The binder in this tutorial covers a mostly helical patch on an HPt (histidine-containing phosphotransfer) domain-containing protein from Propionivibrio. It is a nanobody of 116 residues, with binding loops CDR1, CDR2 and CDR3. All structures and binding effects here are computed, not measured.

Target sequence: MNEVKQDAAVRQQESAGTTSTSSALASLRRIRIDEALARFGGDQERYIHWLIEFTEHGPNAAAQIRQAITNGTIDAATKLAHALKGRTGMLGMGELHAICQTLELALRSGDPPLMWLEELETAVDEMRAQITTALGPGR

Starting nanobody: QVQLVESGGGLVQPGGRLRLSCAASGFIDDNAVFQWYRQSPGTERELVAAIYLADGSADYGDSVKGRFTISRDNAKTTVYLEMNSLKPEDTATYYCSAYHDDDDYWGRGTQVTVSS

Here is the predicted structure of the unmutated complex.
């Protein structure tokens, strides 16, 4: 594990001018950044790359889940919820991960999914907006 | 229980190439992130590359961009690291790791030595 490397990078990034990336990450809410960043070896730029990809992937996945539920293709919806659960877990998005898990269980058990789908859509959009604000377009 | 086994390491001359494999046994689905790390004696472990099995999205450390390629074969639950234009500074033990279902798994490592 690269804990010493992470500590040194964080301490170094408190200086002015060249630390906007570390400050931008620290501004994010509802993400367990330290846990997720450890999976990327403390490589902030790589982690940010995957967060920015989520601003497209997350909303697209949520829309695909809704479409599958609307079309009655519950097995497809279940697979999509499972995949989004994994990605949100990898990125440290604990609340989104838990919503995806609850939705996946509802789909597998035949319970009504709509409340959890709506919660997912709201949380995905809030996370997308937060990432966009903190990390900017094209970052 | 999941086990990761690396293979494909060895001794190669500068400018050469190697292909590492990381095979997973046990239950692991395509909702996993596989990673390659490397470590030389006396240094800290460095993340080399990562791949998300579900869609093949990949990323690389700066020191290996353009020379290394990570890829997947989901049917075999195996991830590869194609290493080209090898340099002496690439000499290290290479470890495979996987994140799946809130758990992290590690292989035992395979040695890569780049020397004349």
């Amino acid at each position: 594990m690269n804990e010493v490397k992470q500590d040194a990078a964080v301490r170094q990034q408190e200086s002015a001018g060249t630390t906007s990336t570390s400050s931008a990450l620290a501004s994010l809410r509802r993400i367990r950044i330290d846990e997720a960043l450890a999976r990327f070896g403390g490589d902030q730029e790589r982690y940010i790359h995957w967060l920015i990809e989520f601003t497209e992937h997350g909303p697209n996945a949520a829309a695909q889940i809704r479409q599958a539920i609307t079309n009655g293709t519950i097995d497809a919806a279940t697979k999509l919820a499972h995949a989004l659960k994994g990605r949100t877990g990898m990125l440290g998005m604990g609340e989104l991960h838990a919503i995806c898990q609850t939705l996946e269980l509802a789909l597998r058990s035949g319970d009504p999914p709509l409340m959890w789908l709506e919660e997912l859509e709201t949380a995905v959009d809030e996370m997308r907006a937060q990432i966009t604000t903190a990390l900017g377009p094209g970052r | 229980q999941v086990q990761l086994v690396e293979s494909g390491g060895g001794l190669v001359q500068p400018g050469g190439r190697l292909r590492l494999s990381c095979a997973a046994s046990g239950f692991i689905d395509d909702n996993a992130v596989f990673q390659w790390y490397r470590q030389s004696p006396g240094t800290e472990r460095e993340l080399v590359a990562a791949i998300y099995l579900a869609d093949g999205s990949a990323d690389y450390g700066d020191s290996v961009k353009g020379r290394f390629t990570i890829s997947r074969d989901n049917a075999k639950t195996t991830v590869y690291l194609e290493m080209n234009s090898l340099k002496p500074e690439d000499t290290a033990t290479y470890y495979c790791s996987a994140y799946h279902d809130d758990d992290d798994y590690w292989g035992r490592g395979t040695q890569v030595t780049v020397s004349s």

Positions are numbered sequentially along each chain, not by an antibody scheme. Each step makes one mutation in the parent sequence, meaning the best design so far, and is judged against it.

Q: The starting nanobody cannot be placed reliably on the target, so its CDR2 residue S57 has no known partners. What does S to A at position 57 do?

A: It is predicted to be helpful, and this variant becomes the parent sequence. The nanobody now settles into a defined position, with A57 grazing the target's W50 and R87. A small nonpolar group may suit the tryptophan better than a hydroxyl does, though such light contact hardly explains the gain.

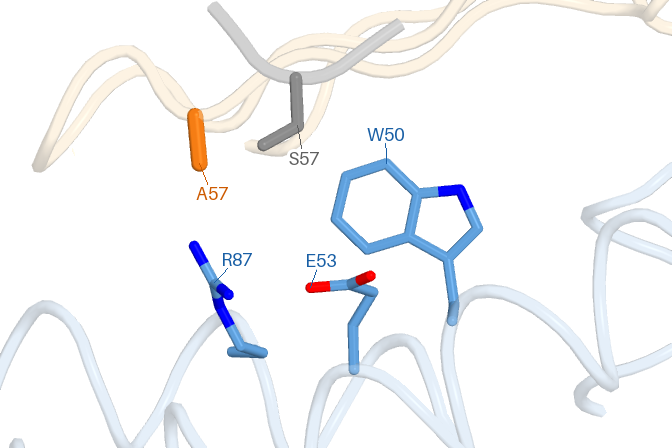
S to A at position 57 near target W50, E53 and R87, with the old side chain gray, the new one orange and target residues blue. Dashes in these pictures mark polar contacts in a single prediction; a bond that most other predictions lack is treated as absent in the text.

Q: In CDR1, D29 brushes the target's H82. What follows from D to N at position 29?

A: The mutation is expected to hurt badly. The model can no longer place the nanobody with confidence. Asparagine keeps the size of aspartate but drops its negative charge, so the charge may matter more than the faint contact suggests.

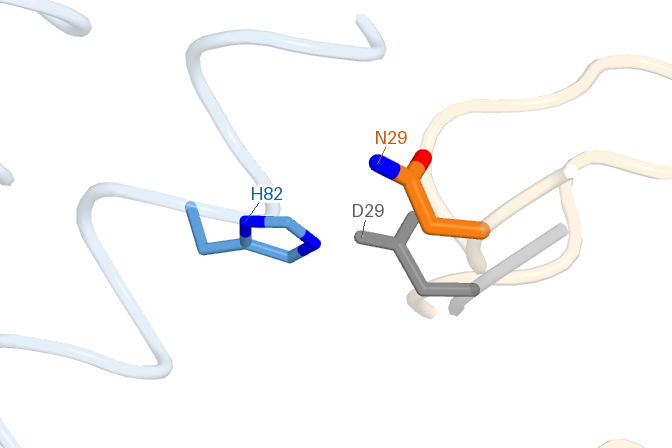
D to N at position 29, beside target H82.

Q: The neighboring D30 hydrogen-bonds to the same target histidine. How does D to L at position 30 fare?

A: It is computed to be strongly unfavorable, and no dependable binding arrangement emerges. Leucine's side chain cannot hydrogen-bond, which probably makes it a poor substitute beside H82.

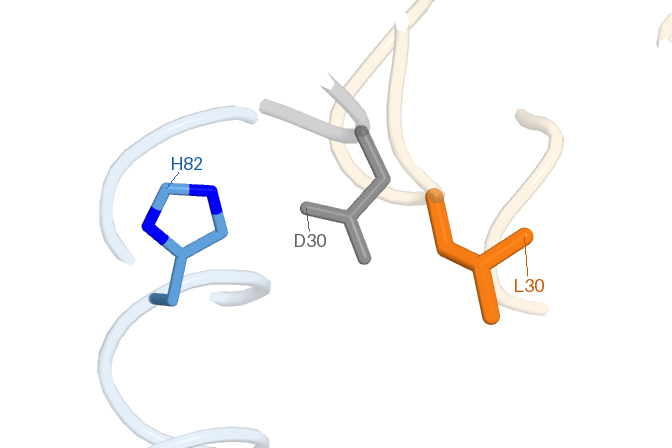
D to L at position 30, with target H82.

Q: Y99 in CDR3 rests against the target's R39, G89 and M90. What about Y to L at position 99?

A: This is expected to reduce affinity, and the nanobody's placement becomes uncertain. Leucine is hydrophobic, but it lacks the flat ring that likely lets tyrosine lie against the exposed backbone at G89 and the long side chains nearby.

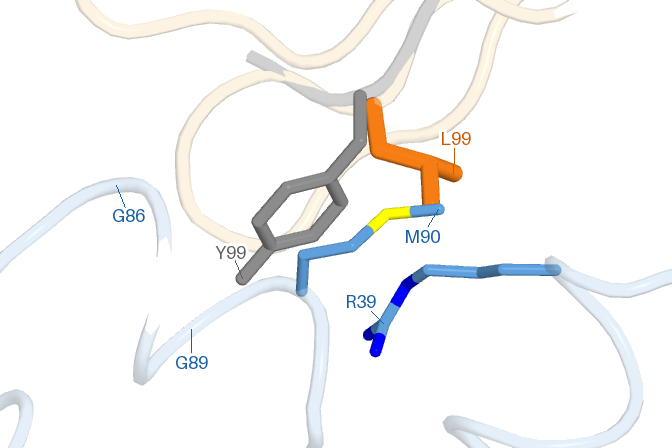
Y to L at position 99, laid onto the parent's pose, with target R39, G86, G89 and M90.

Q: With Y99 still against R39, G89 and M90, what comes of Y to F at position 99?

A: The mutation is predicted to be harmless but brings no clear gain, so the parent sequence keeps tyrosine. F99 touches the same target residues. Taken with the leucine result, this suggests that the ring matters and the hydroxyl is dispensable here.

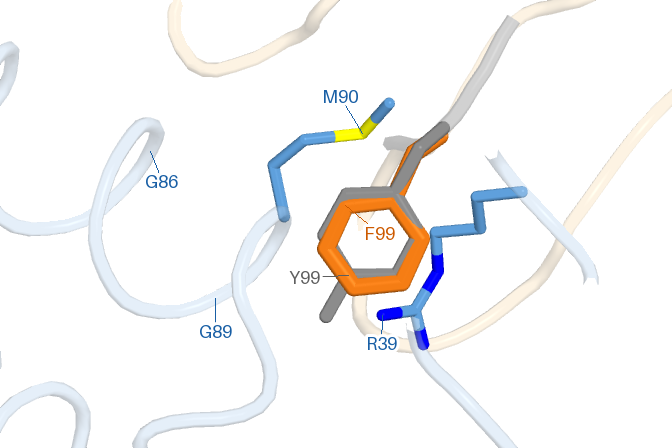
Y to F at position 99, among target R39, G86, G89 and M90.

Q: N31 in CDR1 lies against the target's H82, with a backbone hydrogen bond to it, and also hydrogen-bonds to the backbone of G86. What is the effect of N to I at position 31?

A: It is predicted to be very harmful. The modelled complex is no longer trustworthy. Isoleucine's branched, nonpolar side chain cannot bond to G86 and may crowd this polar spot.

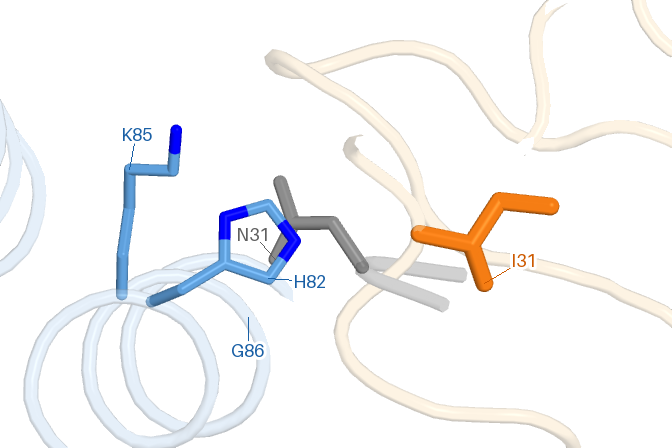
N to I at position 31, near target H82, K85 and G86.

Q: D59 in CDR2 forms a salt bridge with the target's R46, contacts H49 and W50, and hydrogen-bonds to W50. How does D to T at position 59 turn out?

A: The change is computed to be unfavorable, leaving the binding geometry unresolved. Threonine can still hydrogen-bond, but it has no charge to pair with R46, which is the likely cost.

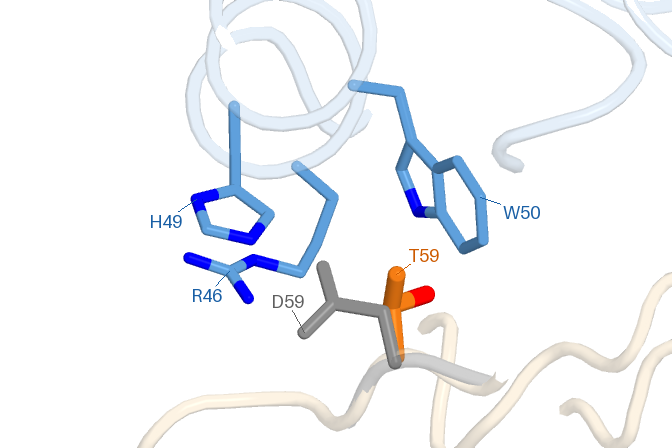
D to T at position 59, laid onto the parent's pose, with target R46, H49 and W50.

Q: Back in CDR1, N31 still touches the target's H82 and G86. What happens with N to S at position 31?

A: This mutation is expected to enhance affinity greatly, and it joins A57 in the parent sequence. S31 lies against H82 and hydrogen-bonds to it, while the bond to G86 disappears. Elsewhere, the nanobody's Q35, Y37 and D104 lose their respective contacts with target M90, F40 and R39. These losses do not account for a gain, but a smaller polar residue may let the loop sit more comfortably against the histidine.

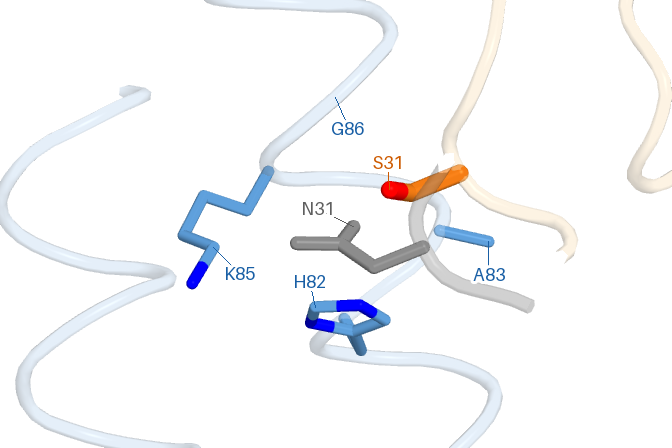
N to S at position 31, with target H82, A83, K85 and G86.

Q: In the current parent sequence, A57 sits against the target's W50. What does A to G at position 57 bring?

A: It is expected to hurt considerably. G57 only skims W50. Removing the methyl group probably takes away a useful hydrophobic contact, and glycine may also loosen the loop.

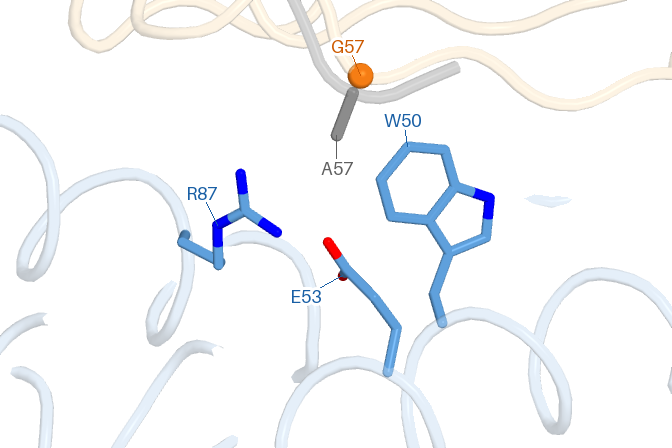
A to G at position 57, near target W50, E53 and R87.

Q: D59 pairs with the target's R46 and leans on H49 and W50. What is the result of D to S at position 59?

A: The prediction is that this is very harmful. S59 keeps the contact with W50 but loses H49 and the salt bridge. Serine and threonine are both neutral, so the two results point to a need for negative charge opposite R46.

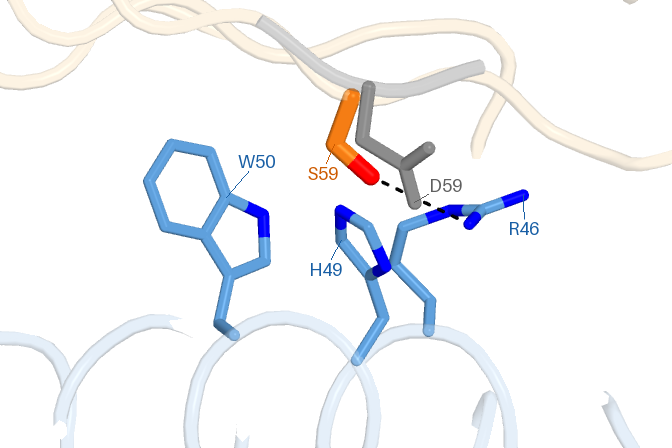
D to S at position 59, facing target R46, H49 and W50.

Q: Y52 in CDR2 nestles against the target's W50, R87 and M90. How does Y to V at position 52 do?

A: It is computed to be highly unfavorable. V52 still meets W50 and R87 but no longer reaches M90. The nanobody's Y37 regains contact with target F40, and D104 its salt bridge with R39, without making up the difference. Valine is probably too short to fill the space that the ring occupied.

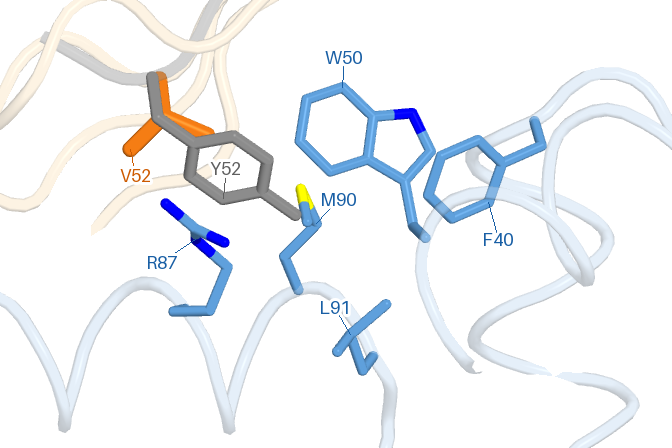
Y to V at position 52, among target F40, W50, R87, M90 and L91.

Q: D29 now rests on the target's H82 and hydrogen-bonds to it. What about D to M at position 29?

A: A large reduction in affinity is expected, and the nanobody finds no convincing position. Methionine is longer, uncharged and poor at hydrogen bonding, so it likely cannot reproduce aspartate's interaction with the histidine.

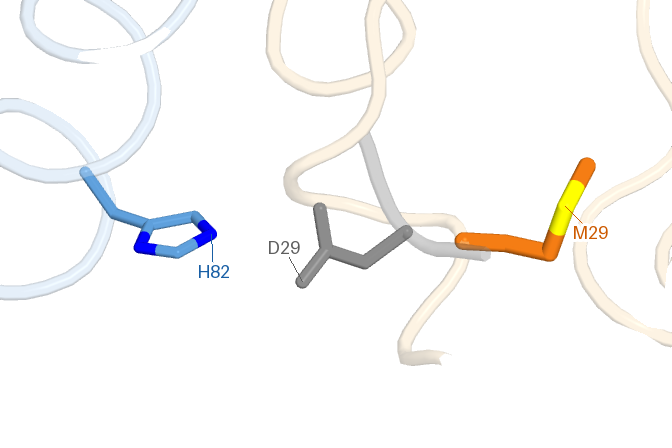
D to M at position 29, next to target H82.

Q: Starting from that same hydrogen bond and contact with H82, what does D to E at position 29 do?

A: It is predicted to be severely harmful, again with no reliable placement. Glutamate keeps the charge but extends it by one carbon. Since asparagine and methionine also fare badly, the site seems to need both aspartate's charge and its short reach.

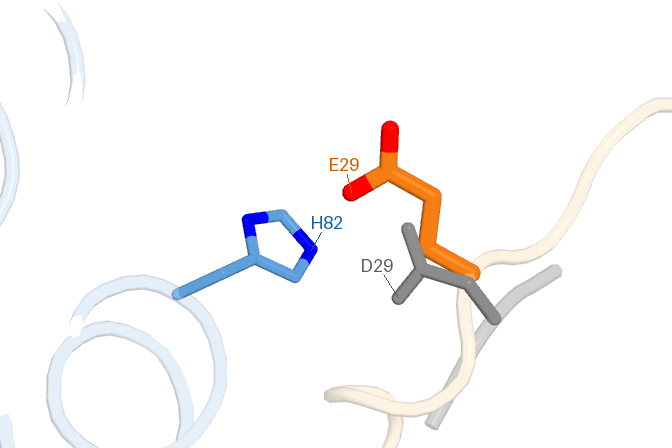
D to E at position 29, shown with target H82.

Q: The methyl group of A57 lies on the target's W50. What follows from A to D at position 57?

A: This is computed to be very unfavorable. D57 keeps touching W50 and forms a salt bridge with target R87, but it also comes close to the negatively charged E53. Other contacts appear too: nanobody Q35 with M90, D59 hydrogen-bonding to W50, and D104 pairing with R39. Repulsion from E53 and the cost of partly burying a charge plausibly outweigh them all.

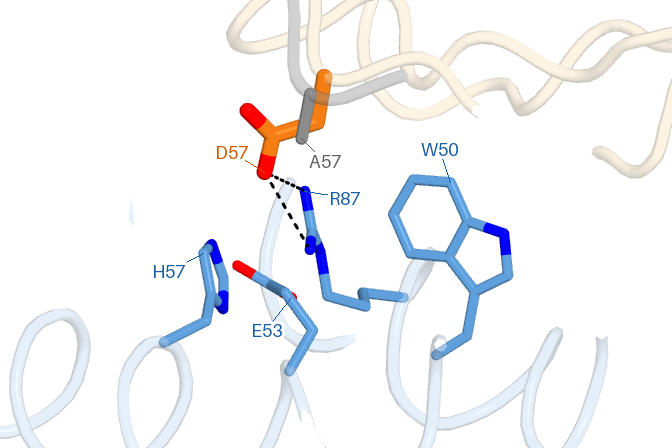
A to D at position 57, with target W50, E53, H57 and R87.

Q: S31 touches and hydrogen-bonds to the target's H82. How does S to H at position 31 fare?

A: The mutation is expected to hurt a great deal, and the predicted arrangement becomes unreliable. Histidine can hydrogen-bond, but its ring is probably too bulky. Among the residues tried here, the smallest does best.

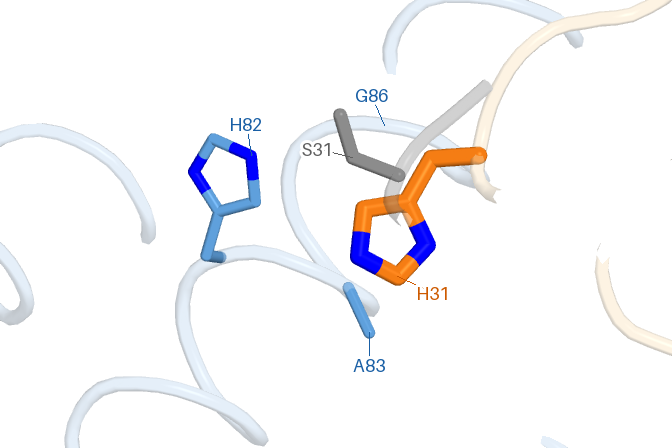
S to H at position 31, near target H82, A83 and G86.

Q: Y52 remains in contact with the target's W50, R87 and M90. What comes of Y to F at position 52?

A: It is expected to help, and the parent sequence takes it on. F52 keeps the same partners, including the M90 that valine misses. The contacts alone do not explain the gain, but this largely hydrophobic site may prefer a ring with no hydroxyl to accommodate.

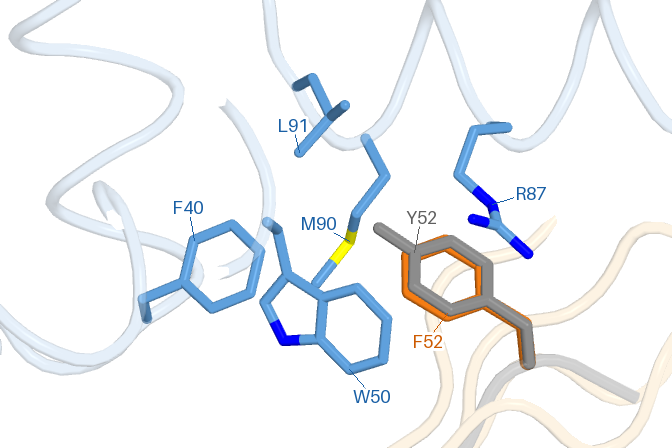
Y to F at position 52, surrounded by target F40, W50, R87, M90 and L91.

The best design overall carries S to A at position 57, N to S at position 31 and Y to F at position 52. It is predicted to bind far better than the starting nanobody, and its interface is modelled with confidence.

Final nanobody: QVQLVESGGGLVQPGGRLRLSCAASGFIDDSAVFQWYRQSPGTERELVAAIFLADGAADYGDSVKGRFTISRDNAKTTVYLEMNSLKPEDTATYYCSAYHDDDDYWGRGTQVTVSS

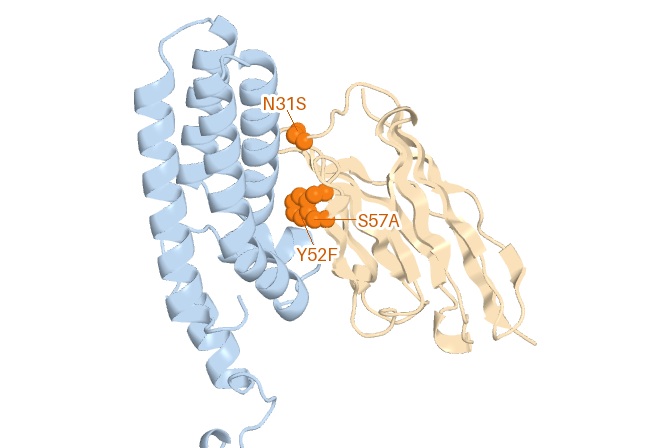
The whole final complex, with the target pale blue, the nanobody pale orange and the side chains that differ from the start as orange spheres.

So what does this target want? Around its H82, the predictions favor short polar side chains: aspartate at nanobody position 29 and serine at 31. They also favor aspartate over leucine at 30, although D30 makes no direct contact in the final model. By the target's W50, they favor alanine at 57 and phenylalanine at 52, whose ring also reaches R87 and M90. Position 59 does best with a negative charge facing R46, and position 99 with an aromatic ring, tyrosine or phenylalanine, over R39, G89 and M90.

Further contacts in the final model are untested by mutation. They include salt bridges from nanobody D55 to target R87 and from D62 to R46, hydrogen bonds from Q35 and Y37 to the target backbone around R39, and one from D102 to H97.

The predictions argue against bulk at 31, a longer or neutral side chain at 29, loss of the charge at 59, loss of the ring at 52 or 99, and glycine or aspartate at 57. They favor a close match of size and chemistry at each site over simply adding contacts.